Target, a probable 2-phosphosulfolactate phosphatase from Actinomycetota: MRVHVAFTPAEAAEAPIGIVVDVLRATSTIAQALAGGYRRVLCCGEVDEARALRGEIGDGLLAGERLCVRIPGFDLGNSPSEFAEAAGETVILSTTNGTRALVTAASRCERVLAGSLLNLAAVVAAARESGEDVAVFCAGVKGEFAMDDAYVAGRIVELLDGEGTDAARAALRLARSFDSAEEGLRASQSARNLLNAGLEADIAWCARESSLDVVPRFVGMHGSAAEIAR

Starting minibinder, 88 residues: GLFTEEQLKSVDKFLDIYFPNGEDELDEFYEFLLEAIYVQIEEKEAEGDEELAQKAKDYYKYIDDQKEGIKSMDEDELRKLVEEFKKQ

Modelled complex:
């Protein structure tokens, strides 16, 4: 099993299995929502798209953030704890980096999974099942390298225990340079933004390892939205 | 005023938390303001308050036009924008 890591969306990586990581907070939120009982998460980039989609399907909870806080008029923000108990069947999540990463991985992979620390063991077990090659896709921030995503990519590489590319080996060394998951996440600009917004509790929540036994899967497009389900 | 207490608190967070310690998040700040105004436009239209709905639409255009022309803003300019927003 060959294992690769794409540290930014700019890299044209391909594999039978893709694992998308946007750990602070989109893929953590997706994992928590499905574990909490939502049947699907529809990921859109723009607020207008999310609102139009709810109008089209006739229900769904609008979720998302700007400046790390809940978008005005939305039902939910992007703190994973908000999704621990389902209040409906569908979440429509407005996330630019996460949606881009999911759609990109779907164009390059036969199967796409959403990975986080919350579902770390579960997503790795699912990705190992066939013995096929795996690429981890880091969502980044505004197209740039993100320490938190790279940390989680390294943890996934470690547990996959396959034949790593140079990028995968770099991610592994990066992950091992930290003493804990929380330390690894806190080393990122994304974590600083959450601290500035008064959302430090989200960092600790996203740092919980393998507390969820869920494997979010890309199941297709709903218009321009990426549909993610168990 | 036009905006809810929660919306005003979110704007104050930007001044007190994001701006002093954050980087260039101005695009997201403008998007937040526009979404807050959008919610009020819908609410005032649903209430039948055409005068206040039109005031909100005019303010939306004013902020939207400002967003397109702005690449940076110093602290004094930002504080003035926030004070004007809170007074709507």
């Amino acid at each position: 099993m060959r294992v690769h890591v794409a540290f930014t969306p700019a890299e044209a990586a391909e594999a039978p299995i893709g694992i998308v990581v946007d750990v602070l907070r989109a893929t953590s939120t997706i994992a928590q929502a499905l574990a909490g009982g939502y049947r699907r998460v529809l990921c859109c980039g723009e607020v207008d798209e999310a609102r139009a989609l709810r109008g089209e399907i006739g229900d769904g909870l609008l979720a998302g953030e700007r400046l790390c806080v809940r978008i005005p008029g939305f039902d939910l923000g992007n703190s994973p704890s908000e999704f621990a108990e389902a209040a409906g069947e569908t979440v429509i999540l407005s996330t630019t980096n996460g949606t881009r990463a999911l759609v990109t991985a779907a164009s390059r992979c036969e199967r796409v999974l959403a990975g986080s620390l919350l579902n770390l063991a579960a997503v790795v077990a699912a990705a190992r099942e066939s013995g096929e090659d795996v690429a981890v896709f880091c969502a980044g921030v505004k197209g740039e390298f993100a320490m938190d995503d790279a940390y989680v990519a390294g943890r996934i590489v470690e547990l996959l225990d396959g034949e790593g590319t140079d990028a995968a080996r770099a991610a592994l060394r990066l992950a091992r340079s930290f003493d804990s998951a929380e330390e690894g996440l806190r080393a990122s600009q994304s974590a600083r933004n959450l601290l500035n917004a008064g959302l430090e509790a989200d960092i600790a929540w996203c740092a919980r390892e393998s507390s969820l036994d869920v494997v979010p899967r890309f199941v297709g497009m709903h218009g321009s939205a990426a549909e993610i389900a168990r | 005023g036009l905006f809810t207490e929660e919306q005003l608190k979110s704007v104050d967070k930007f001044l007190d938390i994001y701006f002093p310690n954050g980087e260039d998040e101005l695009d997201e700040f403008y998007e937040f303001l526009l979404e807050a105004i959008y919610v009020q436009i819908e609410e005032k239209e649903a209430e039948g308050d055409e005068e206040l709905a039109q005031k909100a639409k005019d303010y939306y255009k004013y902020i939207d036009d400002q967003k397109e022309g702005i690449k940076s803003m110093d602290e004094d300019e930002l504080r003035k924008l926030v004070e004007e927003f809170k007074k709507q």

The target site combined helix residues V47, R51, N193, N196 and A197 with loop residues R66, L67, V69, R70, I71, P72, G73 and K142. All structures and outcomes here were computed, and none was measured. Each round mutated the template, meaning the best binder so far.

## Round 1: E35F

E35, in binder helix 2, had no assignable contacts because the starting design could not be placed reliably. The E35F variant was predicted to bind far better and became the template. F35 lay against target V47, A50, R66, I71, F74 and S94, probably anchoring the helix on a largely nonpolar patch.

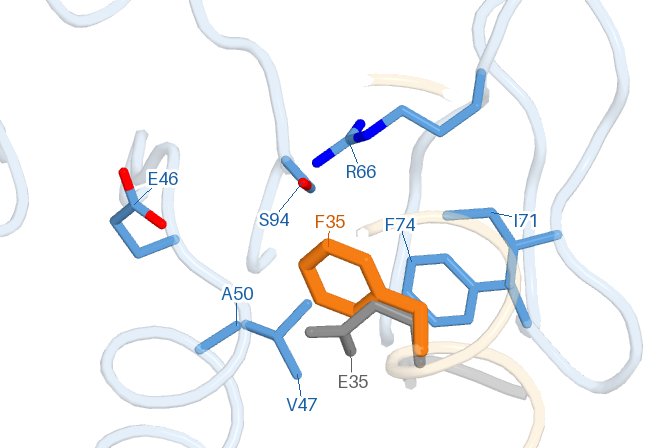
E35F with the old binder laid onto the new pose: old side chain gray, new orange, and target residues, including V47, I71 and F74, blue. Only one of the repeated predictions is pictured each time, with dashes for its possible hydrogen bonds; only those that persist from model to model count as bonds in the text.

## Round 2: Y38R+V39S

In helix 2, Y38 touched target R51 and R54, and V39 touched G73 and F74. Under Y38R+V39S, modelled binding was worse. The binder shifted, gaining salt bridges to target D48 and R51 but losing its E28 bridge to R66. S39 made little contact, so lost packing may have contributed.

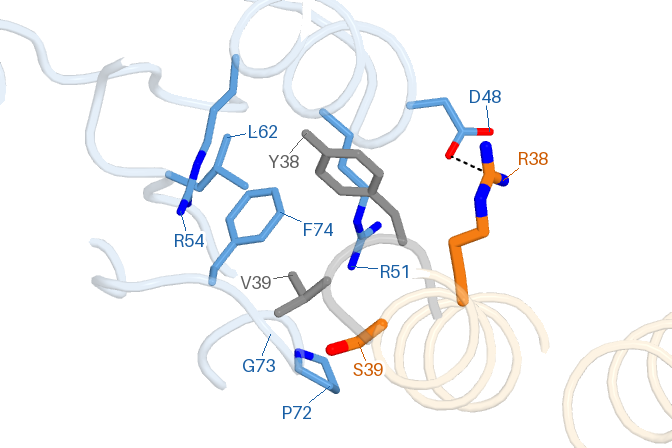
Y38R+V39S near target D48, R51, R54 and G73.

## Round 3: F14W

F14, in helix 1, rested on target R66, L67 and V69. If tested, F14W would be expected to fall far behind the template. No reliable pose emerged, perhaps because the larger ring did not fit against this loop.

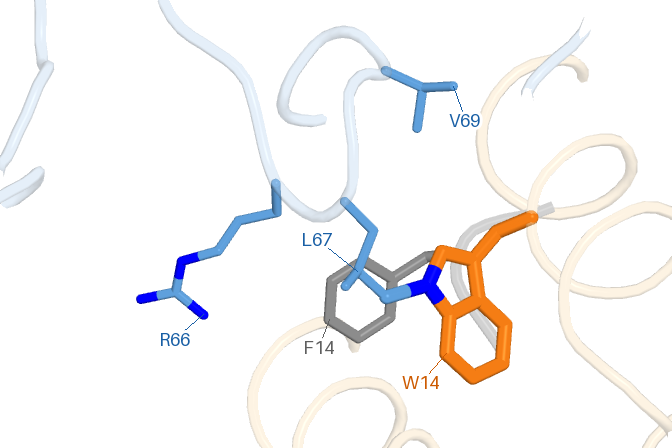
F14W beside target R66, L67 and V69.

## Round 4: F32L+F35Y

In helix 2, F32 contacted target R66, V69, I71 and P72, while F35 covered the V47 patch. F32L+F35Y made predicted binding much weaker. The binder had no dependable placement; either losing the ring at 32 or burying a hydroxyl at 35 could have been responsible.

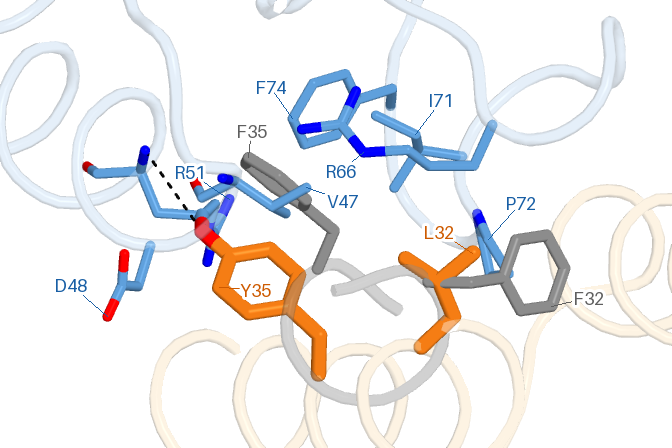
F32L+F35Y near target V47, R66, I71 and P72.

## Round 5: P20K+F35D

P20, in helix 1, had no steady partner, and F35 still covered the target's V47 patch. The P20K+F35D variant was predicted to bind better and became the template. In a shifted pose, D35 formed salt bridges with target R51 and R66, while binder K20 and N21 hydrogen-bonded to N196. Aspartate plausibly suited the flanking arginines, but glutamate had served poorly here, and neither mutation was tried alone.

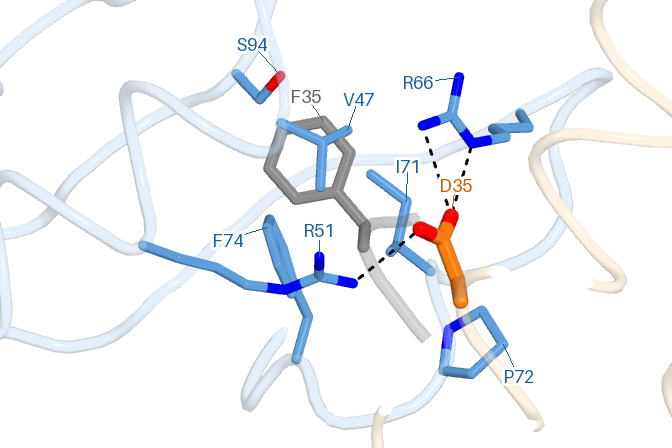
F35D among target R51, R66, I71 and P72.

## Round 6: E28I+F32H

In helix 2, E28 formed a salt bridge with target R66, and F32 touched R66, V69 and P72. Under E28I+F32H, computed binding was far worse. I28 lay against target R66 and L67, while H32 kept only P72. Losing both a charge pair and nonpolar coverage probably hurt.

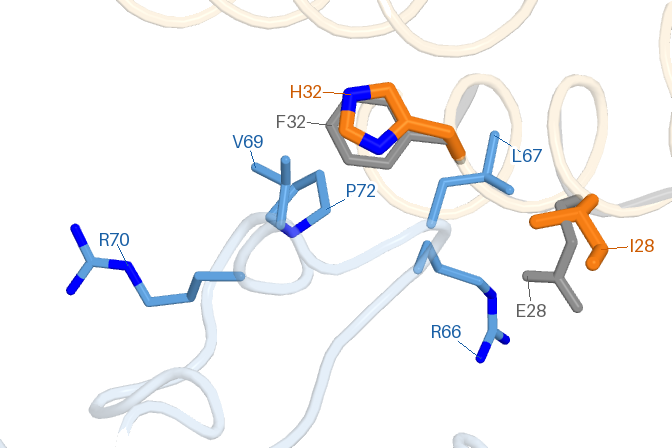
E28I+F32H beside target R66, L67, V69 and P72.

## Round 7: F14A+E23D

Binder F14 touched target R66, L67 and V69 from helix 1, and loop residue E23 touched L67. F14A+E23D was expected to come out ahead of the template, and replaced it. A14 only grazed the target and D23 had no steady contact, but binder E25, E28 and F29 gained contact with L67 as Y18 lost it. Less bulk at 14 may have let them settle, though E23D could also have contributed.

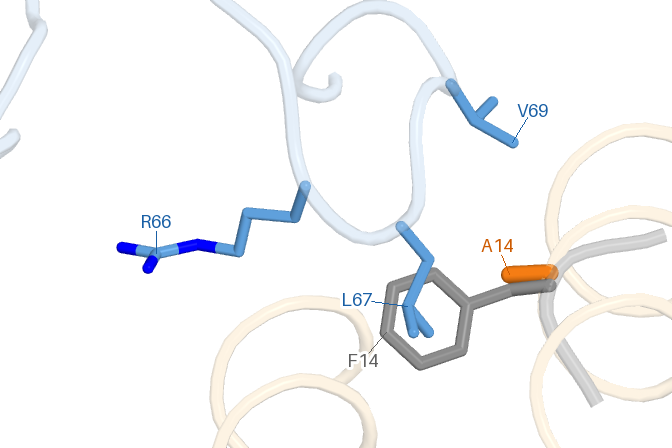
F14A beside target R66, L67 and V69.

## Round 8: S10Q+D35W

S10, in helix 1, grazed target V69, and D35 paired with R51 and R66. S10Q+D35W made predicted binding weaker. Q10 hydrogen-bonded to the target's R70 backbone and W35 spread across V47, R51, R66, I71 and P72, apparently without repaying the lost salt bridges.

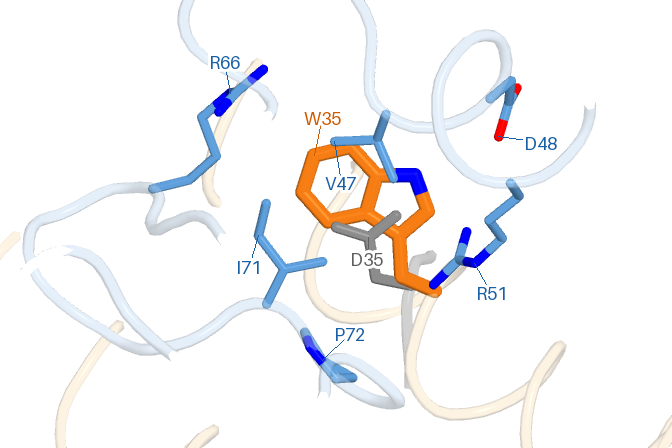
D35W among target V47, R51, R66 and I71.

## Round 9: D35I

Besides its salt bridges, D35 touched target I71 and P72. The D35I variant was predicted to bind far worse. I35 reached only target V47 and P72, and binder E28 also lost its bridge to R66. Isoleucine seemingly offered neither aspartate's charge pairing nor phenylalanine's broad coverage.

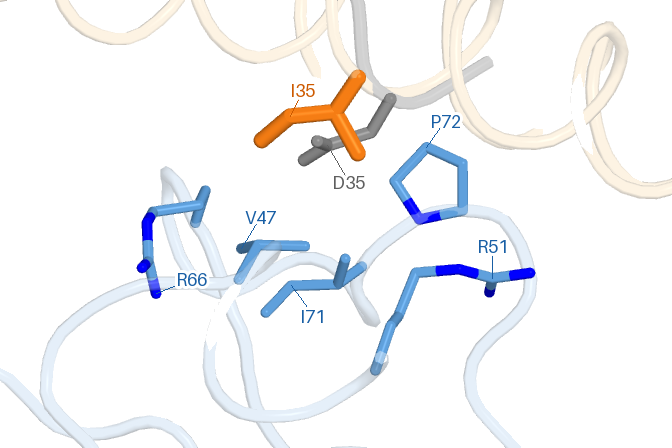
D35I near target V47, R51, R66 and P72.

## Round 10: I17N

I17, in helix 1, sat against target L67 and A197. Under I17N, modelled binding was far worse. No trustworthy pose remained, suggesting that a polar amide could not replace this hydrophobic contact.

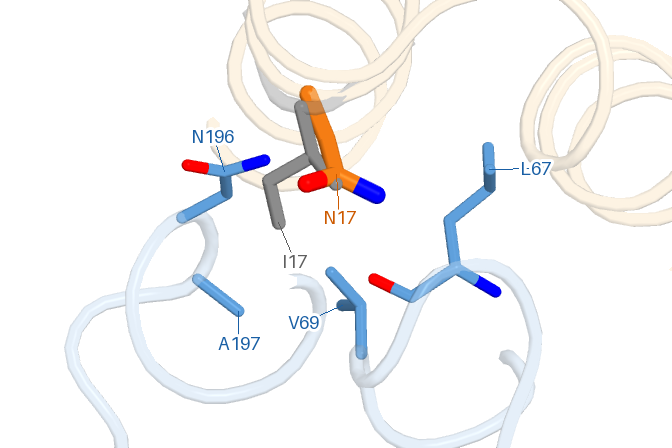
I17N laid onto the earlier design's pose, near target L67 and A197.

## Round 11: F32W

F32 lay on target R66, V69 and P72. If tested, F32W would be expected to trail the template by a wide margin. W32 and binder K13 both lost V69, and binder E28 approached the like-charged target E65. The bigger ring probably disturbed the surrounding fit.

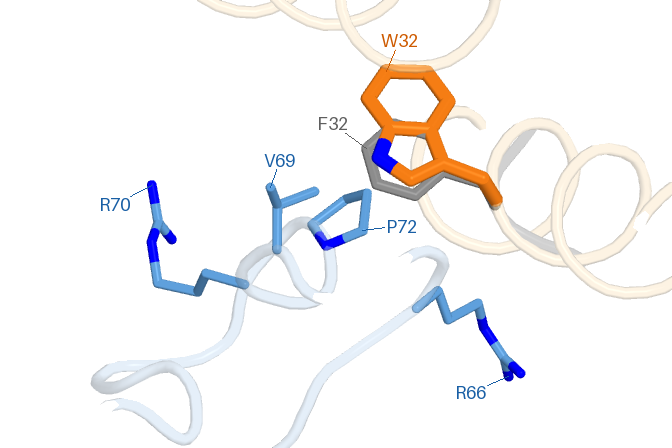
F32W beside target R66, V69 and P72.

## Round 12: A36Y

A36, in helix 2, touched target P72. A36Y made computed binding weaker. Y36 touched the same residue, so the contacts did not explain the result.

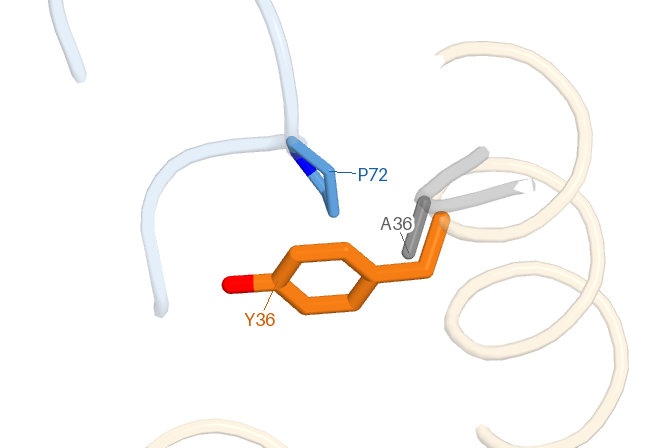
A36Y beside target P72.

## Round 13: E25Y

Binder loop residue E25 rested on target L67. The E25Y variant was predicted to bind worse. Y25 kept L67, reached target K142 and hydrogen-bonded to N193. However, target R66 lost its salt bridge with binder E28 and its packing with E31 and F32, which likely outweighed those gains.

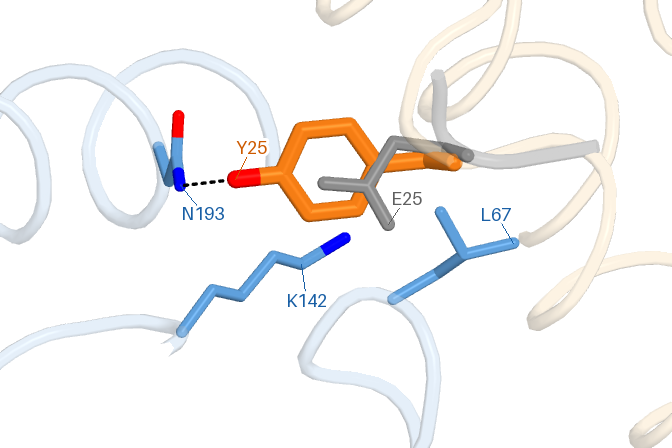
E25Y near target L67, K142 and N193.

## Round 14: E6W+N21H

In helix 1, E6 formed a salt bridge with target R70, and N21 hydrogen-bonded to N196. Under E6W+N21H, modelled binding was worse. W6 merely leaned on R70, and H21 bonded to the target's N193 backbone instead. Either lost polar interaction could have mattered.

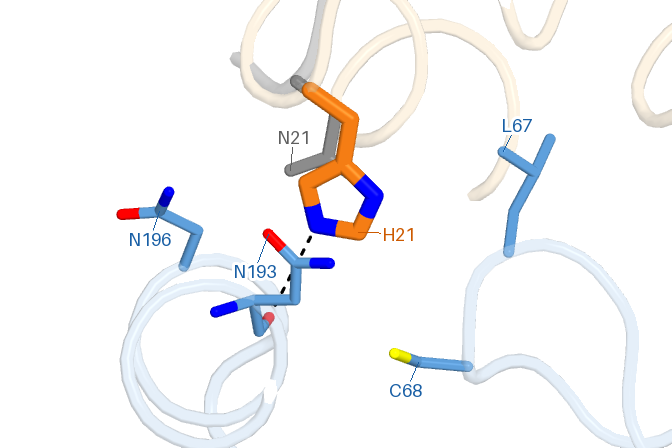
N21H near target L67, N193 and N196.

## Round 15: N21Q+V39K

Binder N21 bonded to target N196, and V39 touched P72. N21Q+V39K was expected to land far behind the template. Q21 switched to the target's N193 backbone, and K39 moved to G73. Losing the original contacts, or adding positive charge to an arginine-rich site, may have been the cause.

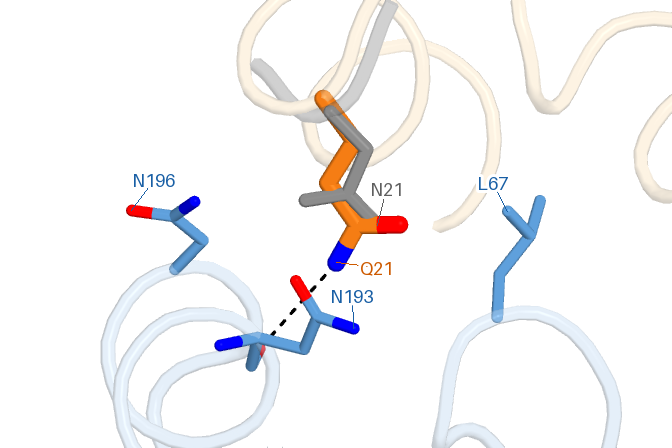
N21Q near target L67, N193 and N196.

## The final design

The round 7 template, carrying F14A+P20K+E23D+E35D, was best overall, with a confidently modelled interface and far better predicted binding than the start.

Final sequence: GLFTEEQLKSVDKALDIYFKNGDDELDEFYEFLLDAIYVQIEEKEAEGDEELAQKAKDYYKYIDDQKEGIKSMDEDELRKLVEEFKKQ

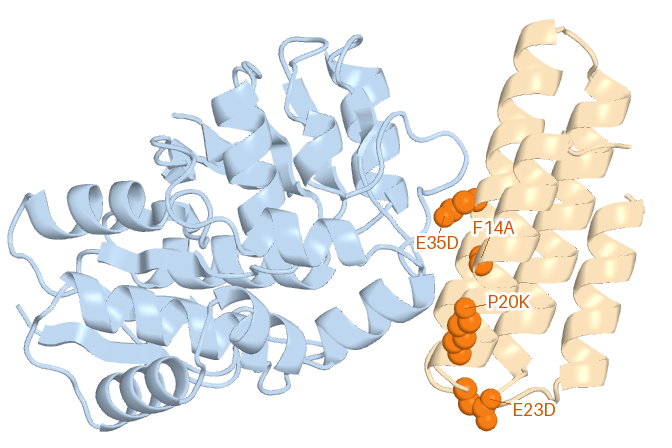
The final complex, with the target pale blue, the binder pale orange and side chains that differ from the start as orange spheres.

## What the target wants

The predictions favored a snug nonpolar core: binder I17 against target L67 and A197, and F32 across R66, V69 and P72. Around it they favored acids facing the target's arginines, with D35 at R51 and R66, E28 and E31 at R66, and E6 at R70. Phenylalanine also served at 35 in an earlier pose. Binder A36 and E25 outperformed tyrosine. On evidence from paired mutations only, the predictions also preferred alanine at 14, valine at 39, and K20 and N21 beside target N196.

They disfavored tryptophan at binder positions 14 and 32, asparagine at 17 and isoleucine at 35. Extra contacts did not help when they came at the cost of a salt bridge to target R66.